# Interface edits in a minibinder against a cupin domain-containing protein

The target was a cupin domain-containing protein from Hyphomicrobiales, and the binder was a helical design of 92 residues.

Target sequence: MTAAPAASDRKASFMRPDQMPSVDRGGGNRTIPLVTRATGSQQMLTGMTMIGPGSAIPWHYHDCEETVLVLEGEGFAEVGDEVHPVKPMDATWIPSNLPHRFRNGSSEKPLKIFWVYASVDATRTMVETGETRPVSAEHAKKSA

Starting binder sequence: GEIEELADKILSLLRKYAGKKNAPKLLKKAFKLIAKEFEKRYGRKARKEDVREAARNLYIFYLSRGPKMSRKEAKRELAKKIERALRRLAAQ

Computed backbone of the complex, before any changes:
Amino acid sequence: MTAAPAASDRKASFMRPDQMPSVDRGGGNRTIPLVTRATGSQQMLTGMTMIGPGSAIPWHYHDCEETVLVLEGEGFAEVGDEVHPVKPMDATWIPSNLPHRFRNGSSEKPLKIFWVYASVDATRTMVETGETRPVSAEHAKKSA
Amino acid sequence: GEIEELADKILSLLRKYAGKKNAPKLLKKAFKLIAKEFEKRYGRKARKEDVREAARNLYIFYLSRGPKMSRKEAKRELAKKIERALRRLAAQ
Repeated sequence: MTAAPAASDRKASFMRPDQMPSVDRGGGNRTIPLVTRATGSQQMLTGMTMIGPGSAIPWHYHDCEETVLVLEGEGFAEVGDEVHPVKPMDATWIPSNLPHRFRNGSSEKPLKIFWVYASVDATRTMVETGETRPVSAEHAKKSA
Repeated sequence: GEIEELADKILSLLRKYAGKKNAPKLLKKAFKLIAKEFEKRYGRKARKEDVREAARNLYIFYLSRGPKMSRKEAKRELAKKIERALRRLAAQ
């Protein structure tokens, strides 16, 4: 005989991106972190990134799984040596340690993506420099 | 030199330097080898940014697929990619 699970003492968080600050990532890219350790998450990070016209996220990889959903615009998911066109509502699953980037296919419109990392301690390693940092540190750098 | 020899040199670099803190050294060395071979083959210098992209693409290939291949397979695939990259540079 099992008891019904008790409600958690932890509070839910409610994020409204249009009322939240964004972080300038350089290179025409901006990020709005959504679900973070600060919001109470213990197992995942989520956020939105706007990739400007003619821009791309630099090549990188993570120490955890990632999924990416396209919200607006069109472009390309470049994962390993594969290139796949992407449009709104397309999803990409990316295993750990696989180099990737998202590239805007438009010179006029942003490419907006929603992403989830399968760890609150997710790291990002840049392919060109070999530098690894926690994702949370990358998303906080403008505030310092 | 011969594409097979260049592929072997680049594969040796990839096996030696692959890792997060060695990436700039790897990419710099790969850049030099590709640029030298291009100049030898075509008698002119390729654009630096295009050679950097070619070197980066070889590194991404290695990170994605290289470790799962035998050394012989990896060298054969690298040779194909290097040949393709050189022709692409020449078309620019």

The site was built from target loops and neighbouring strands. Binder helix 2 lay along the target segment from T125 to G130, with K20 against target T125 and G130, P24 against target T129, and L27 against target E128. On helix 3, R56 formed a salt bridge with target E128 and Y59 met target V127. Farther along, I60 rested on target W59, G80 and P99, L63 also met target P99, and R65 paired with target D81.

All structures and outcomes described here were predicted computationally, and none was measured. Each trial was compared with the incumbent, the best design up to that point. Residues belong to the binder unless identified as the target's.

## Helices 2 and 3 along the target loops

In trial 1, the complex bearing K21G+P24K was likely about as tight as the starting one. K21 had only grazed target G130, and lysine at position 24 took over proline's contact with target T129, while K20 lost its packing against target G130. These helix 2 positions appeared to tolerate the pair of edits, and the starting design remained the incumbent.

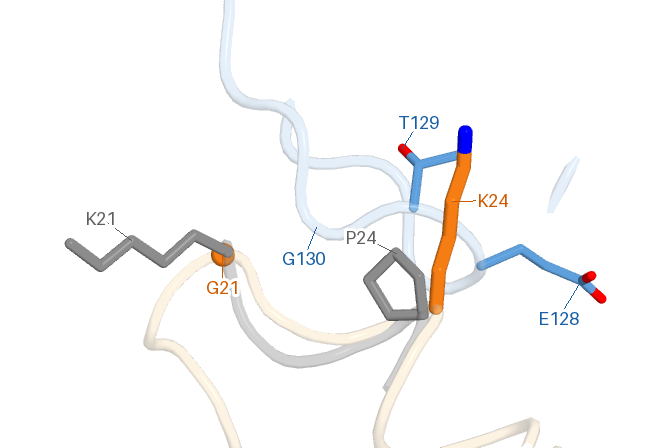
P24K and K21G are shown near target E128, T129 and G130, with old side chains in gray, new ones in orange and target residues in blue. These views use one predicted model apiece and draw its polar contacts as dashes; the description keeps to bonds found in a majority of the models.

In trial 2, predicted affinity following L14M+I60V was higher. Position 14, on helix 1, had no persistent target contact with either side chain. V60 kept isoleucine's contacts with target W59, G80 and P99, and K81 on helix 4 came to lie against target D81. Valine, shorter by one carbon, may have fitted this patch more easily, although its effect was not separated from that of M14. Both edits were carried forward.

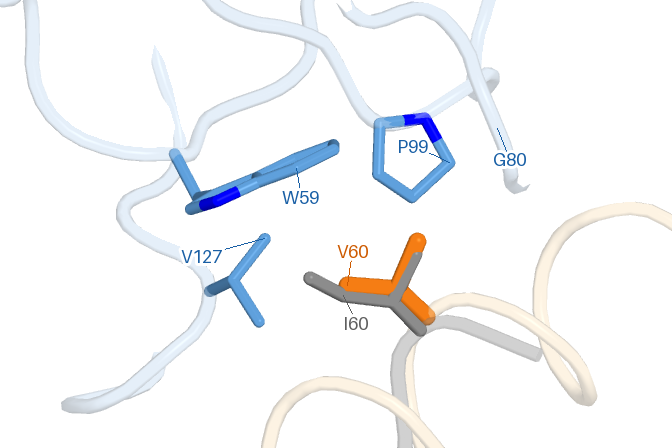
I60V is shown with target W59, G80, P99 and V127.

Trial 3, A23S+F61Q+L63F, probably gave a much worse binder. A23 had lightly touched the target segment from V127 to G130, F61 had lain against target D81, and L63 against target P99. The variant could not be placed reliably, so its contacts were unknown. Added bulk at position 63 or loss of the ring at 61 could have contributed. The edits were discarded.

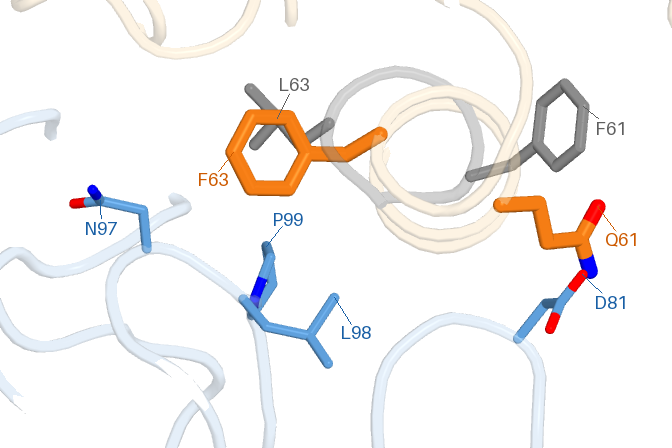
L63F and F61Q are shown with target D81, N97, L98 and P99.

## Around target V127 and E128

Under L27F+R56N, in trial 4, modelled binding was far worse. F27 reached target V127 as well as E128, but N56 only brushed target W59 and E128, where arginine had packed against both and supplied a salt bridge. E53 gained a salt bridge to target R101, while K81 lost its packing on target D81. In this background, removing a charged partner of target E128 without a replacement may have been costly. The incumbent was retained.

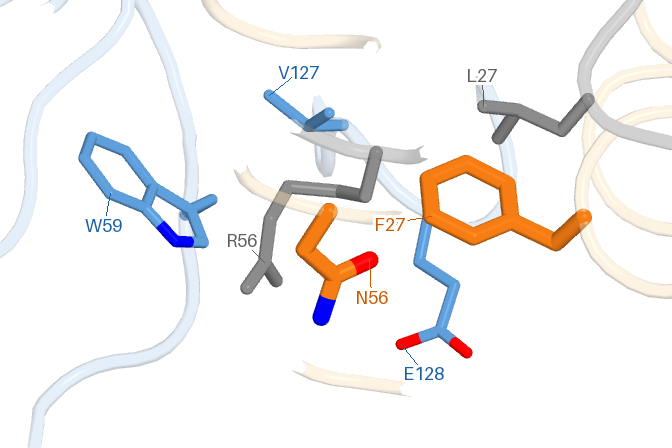
R56N and L27F are shown with target W59, V127 and E128.

In trial 5, the predicted outcome of R56F+S64R+K81E was a large loss of binding. The edits removed the side chains that bridged to target E128 from position 56 and to target D81 from position 81, and enlarged the lightly contacting S64. No dependable pose emerged, but glutamate near target D81 would be expected to repel it. None of the edits was kept.

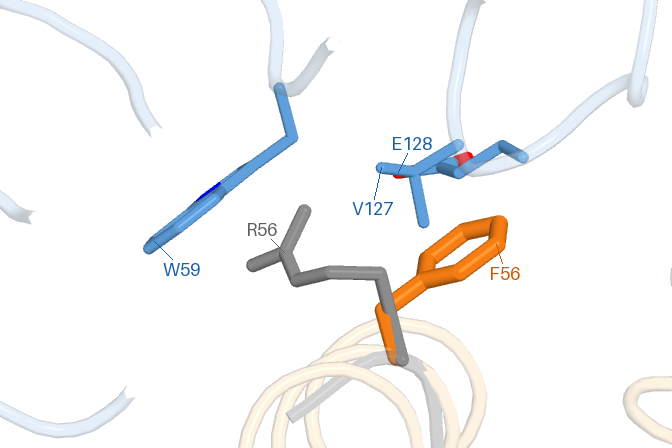
R56F is shown with target W59, V127 and E128, with the variant laid onto the earlier design's pose.

In trial 6, computed binding with A23L+L63K worsened sharply. L23 settled against target V127 and G130, and K63 extended to target Y61 and N97 while still meeting target P99. However, packing was lost between K20 and target G130, R56 and target E128, and K81 and target D81. The local gains seemed to come at the expense of the wider fit, and the edits were dropped.

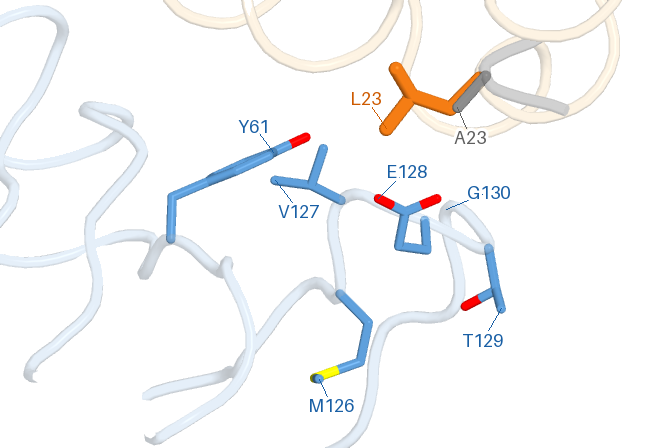
A23L is shown with target Y61 and the target segment from M126 to G130.

In trial 7, the complex bearing A23R+Y59L was likely tighter than that of the incumbent. Where alanine had scarcely reached the target, R23 hydrogen-bonded to target Y61 and the backbone of target V127, and lay against target G130. L59 preserved tyrosine's contact with target V127. Arginine's length and hydrogen-bond donors plausibly suited this site, though the two edits were not tested apart. Both entered the incumbent.

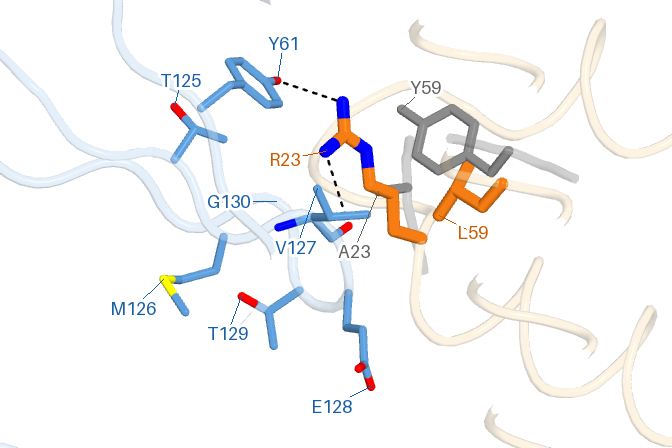
A23R and Y59L are shown with target Y61 and the target segment from T125 to G130.

In trial 8, predicted affinity following R23A+L59F+V60I was much lower. A23 contacted target E128 and T129 but could not make arginine's hydrogen bonds. F59 still met target V127, I60 touched target P99 in addition to W59 and G80, and K81 no longer packed against target D81. The missing hydrogen bonds were a plausible cause, possibly along with the extra bulk on helix 3. The incumbent stood.

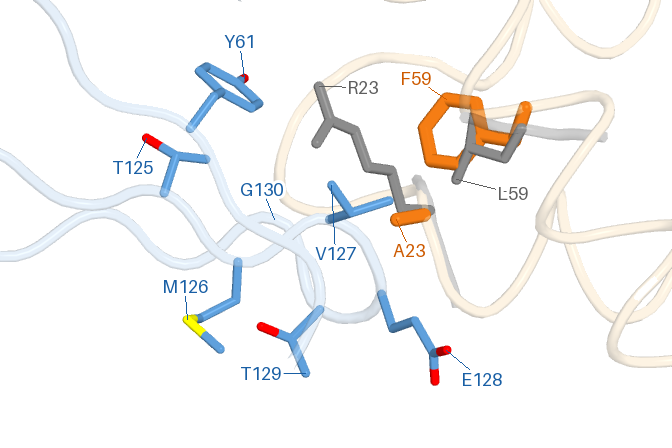
R23A and L59F are shown with target Y61 and the target segment from T125 to G130.

Trial 9, L27Y+R56V, probably yielded a worse binder. Y27 stayed against target E128, and V56 packed on target W59 and E128 but offered no polar group. R52 took up a salt bridge to target E128, while K81 lost its packing on target D81. The replacement bridge was apparently insufficient, perhaps because the carboxylate also favored a polar neighbour at position 56. Neither edit was retained.

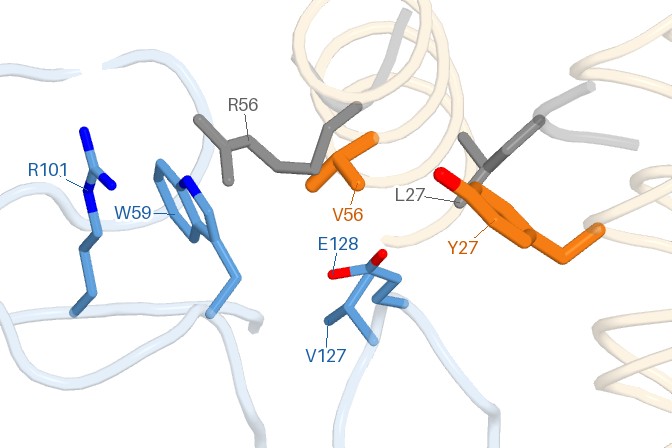
R56V and L27Y are shown with target W59, R101, V127 and E128.

## The charged target residues D81, R101 and E128

Under S64E+R65H, in trial 10, binding was predicted to be worse. Unlike the marginally contacting serine, E64 packed against target L98 and hydrogen-bonded to the backbone of target D81, but it also brought a negative charge close to that aspartate. H65 only grazed target D81, giving up arginine's salt bridge, and K81 lost its packing there. Poorer charge pairing probably outweighed the new contacts, and the variant was set aside.

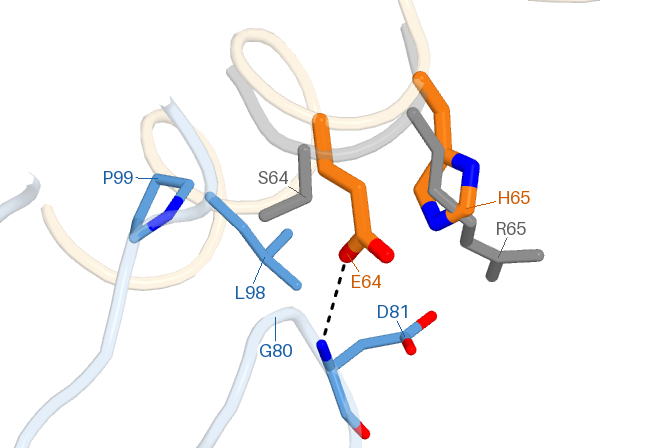
S64E and R65H are shown with target G80, D81, L98 and P99.

In trial 11, the computed outcome of L27F+R56N+P67K was an improvement in binding. F27 lay against target E128, while N56 packed on target W59 and hydrogen-bonded to target E128, removing a positive charge from beside target R101. R52 now supplied the salt bridge to target E128, and R23 gained packing on target V127 and E128. K67 made no lasting target contact.

The same edits at positions 27 and 56 had fared badly in trial 4. The difference could have come from A23R+Y59L, from P67K or from both; here target E128 had a hydrogen bond from N56 as well as a charged partner. All three edits were carried forward.

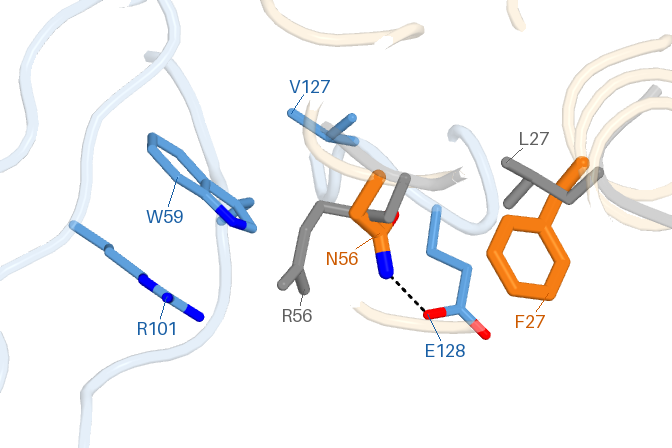
R56N and L27F are shown with target W59, R101, V127 and E128.

In trial 12, modelled binding with E53W+N56Y+R65K worsened greatly. E53 had bridged to target R101 despite lying near target E78, N56 had bonded to target E128, and R65 had paired with target D81. The variant's placement was uncertain. Lysine conserved the charge at position 65, so the two large aromatic residues were the more obvious suspects. The incumbent was unchanged.

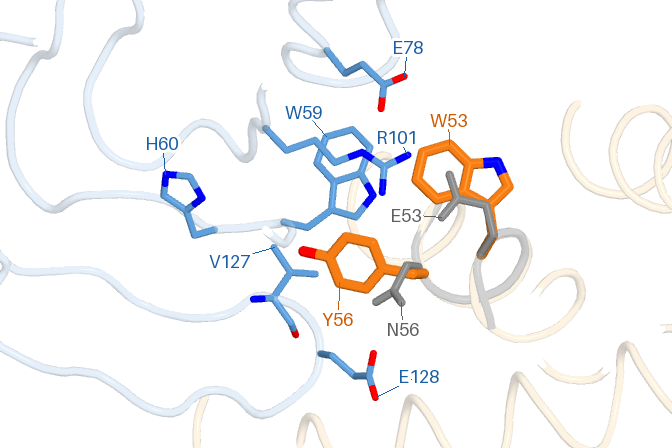
E53W and N56Y are shown on the earlier design's pose with target W59, E78, R101 and E128.

In trial 13, the complex bearing N56R+R65Q was likely far looser than that of the incumbent. R56 regained its salt bridge to target E128 but again sat near the positive target R101, whose bridge with E53 disappeared. Q65 offered target D81 a hydrogen bond in place of a salt bridge, and K81 lost its packing there. Charge pairing appeared to suffer at both sites, and the edits were not kept.

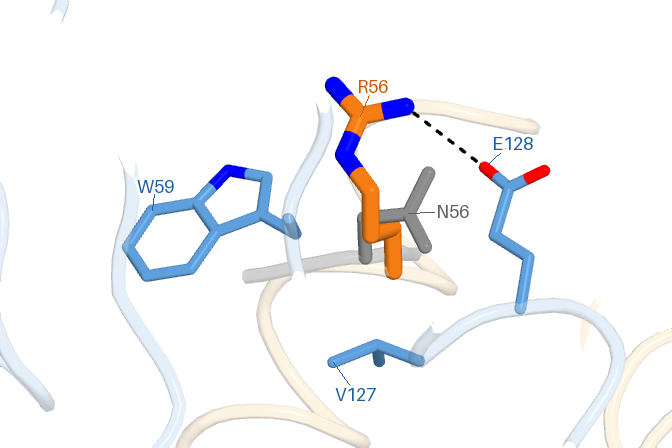
N56R is shown with target W59, V127 and E128.

In trial 14, expected affinity following F27K+N56Y was much lower. Both original residues had contacted target E128, and N56 had also met target W59. Although lysine could in principle pair with the glutamate, no reliable complex was obtained. As in trial 12, tyrosine may have fitted poorly at position 56, but it was not tested alone. The incumbent was retained.

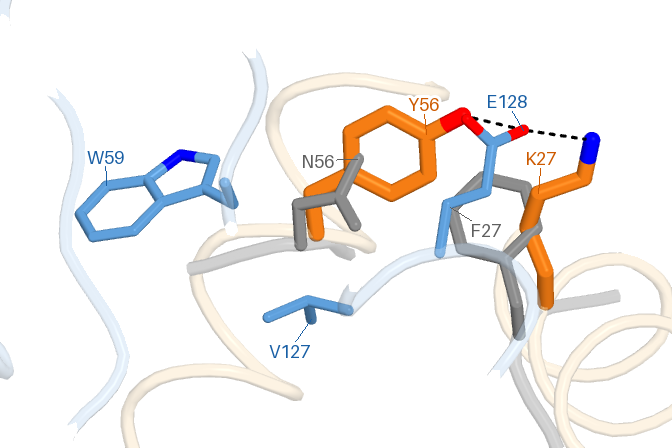
N56Y and F27K are shown with target W59, V127 and E128.

Trial 15, F27Y+E53R+L63Y, probably produced a far worse binder. F27 had rested on target E128, E53 had paired with target R101, and L63 had covered target P99 and V127. Without a trustworthy pose, repulsion between R53 and target R101 and crowding by Y63 remained conjectures. The edits were discarded.

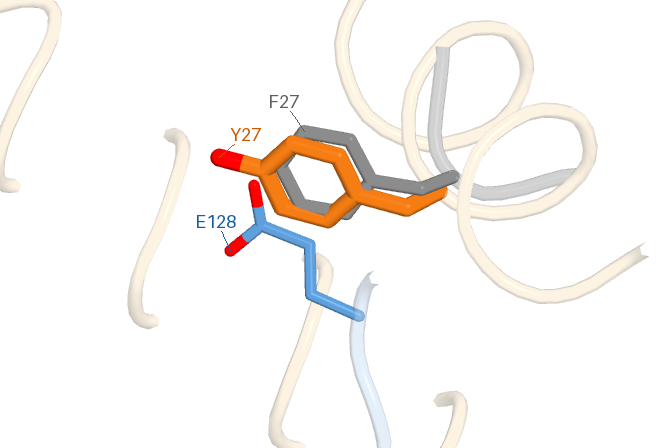
F27Y is shown on the earlier design's pose beside target E128.

## Packing positions and flanking salt bridges

Under P24L+L59P, in trial 16, predicted binding was much worse. P24 had contacted target T129, and L59 had contacted target V127; the new contacts could not be assigned. Proline lacks a backbone amide hydrogen and may have distorted helix 3 in the middle of its binding face. The incumbent stood.

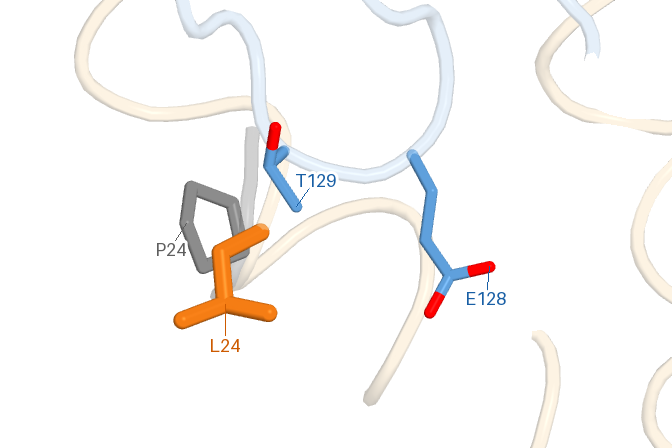
P24L is shown on the earlier design's pose with target E128 and T129.

In trial 17, the modelled outcome of R52Y+V60I was a large loss of binding. Tyrosine could not replace the salt bridge from R52 to target E128, and isoleucine added bulk where V60 had met target W59, G80 and P99. Either might have mattered, but the binding geometry was too uncertain to distinguish them. Neither edit was kept.

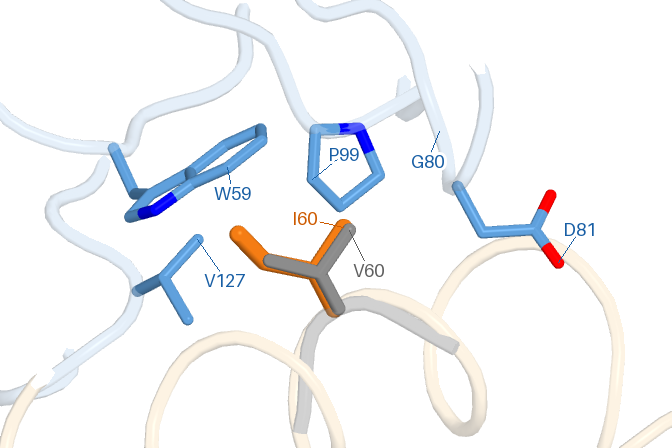
V60I is shown on the earlier design's pose with target W59, G80, D81, P99 and V127.

In trial 18, computed binding with P24H+V60W fell steeply. The edits replaced the proline against target T129 and the valine against target W59, G80 and P99, and no convincing pose resulted. Because position 24 had accepted lysine in trial 1, an oversized tryptophan at position 60 was the likelier explanation. The variant was dropped.

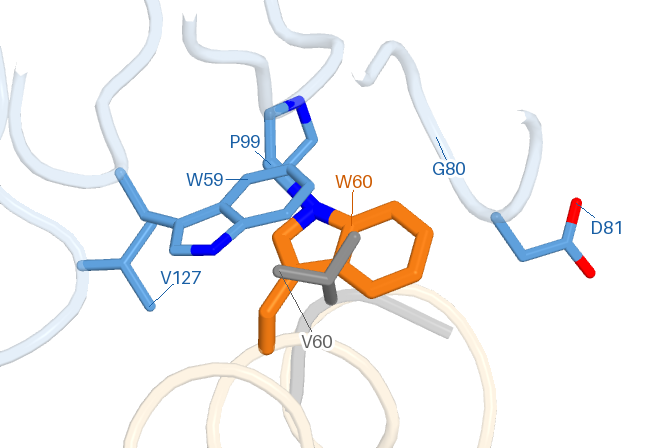
V60W is shown with target W59, G80, D81, P99 and V127.

In trial 19, the complex bearing F27Y+R65H+K81P was likely much looser than that of the incumbent. Both salt-bridge partners of target D81 were replaced, and the ring beside target E128 gained a hydroxyl. The new contacts were unresolved, but lost charge pairing and a proline in helix 4 were plausible liabilities. The edits were not adopted.

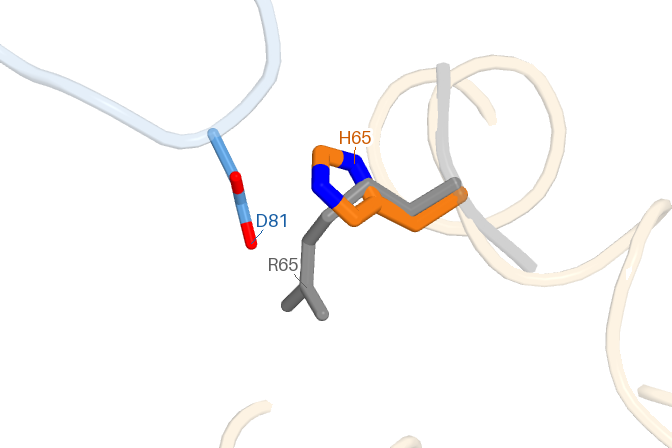
R65H is shown on the earlier design's pose beside target D81.

## The interface as a whole

The best design came from trial 11 and carried L14M+A23R+L27F+R56N+Y59L+I60V+P67K. It was predicted to bind far better than the starting design, and its interface was modelled with confidence.

Final binder sequence: GEIEELADKILSLMRKYAGKKNRPKLFKKAFKLIAKEFEKRYGRKARKEDVREAANNLLVFYLSRGKKMSRKEAKRELAKKIERALRRLAAQ

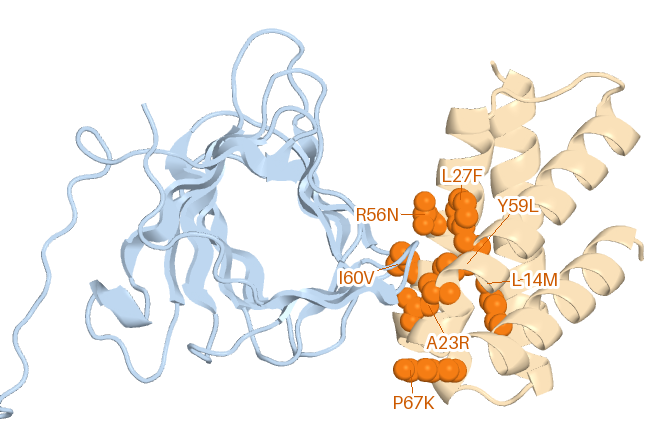
The whole final complex is shown with the target in pale blue, the binder in pale orange and the side chains that differ from the start as orange spheres.

The predictions favored compact aliphatic side chains on helix 3: V60 against target W59, G80 and P99, L59 against target V127, and L63 across target P99 and V127. On helix 2, they favored a long hydrogen-bond donor, R23, reaching target Y61 and the backbone of target V127. Alongside it, K20 packed on target T125 and G130 and hydrogen-bonded to target T132, while P24 met target T129.

Target E128 was best served by a combination of aromatic packing from F27, a positive charge from R52 and a neutral hydrogen bond from N56. The preferred design also matched target D81 with the basic R65 and K81, and target R101 with the acidic E53.

Because edits were made in groups, these preferences applied to combinations and could depend on the surrounding sequence. The predictions disfavored variants that put large aromatic residues at positions 52, 53, 56, 60 or 63, introduced proline at 59 or 81, placed acidic residues near target D81, or removed positive partners of target D81 or E128 without replacing them.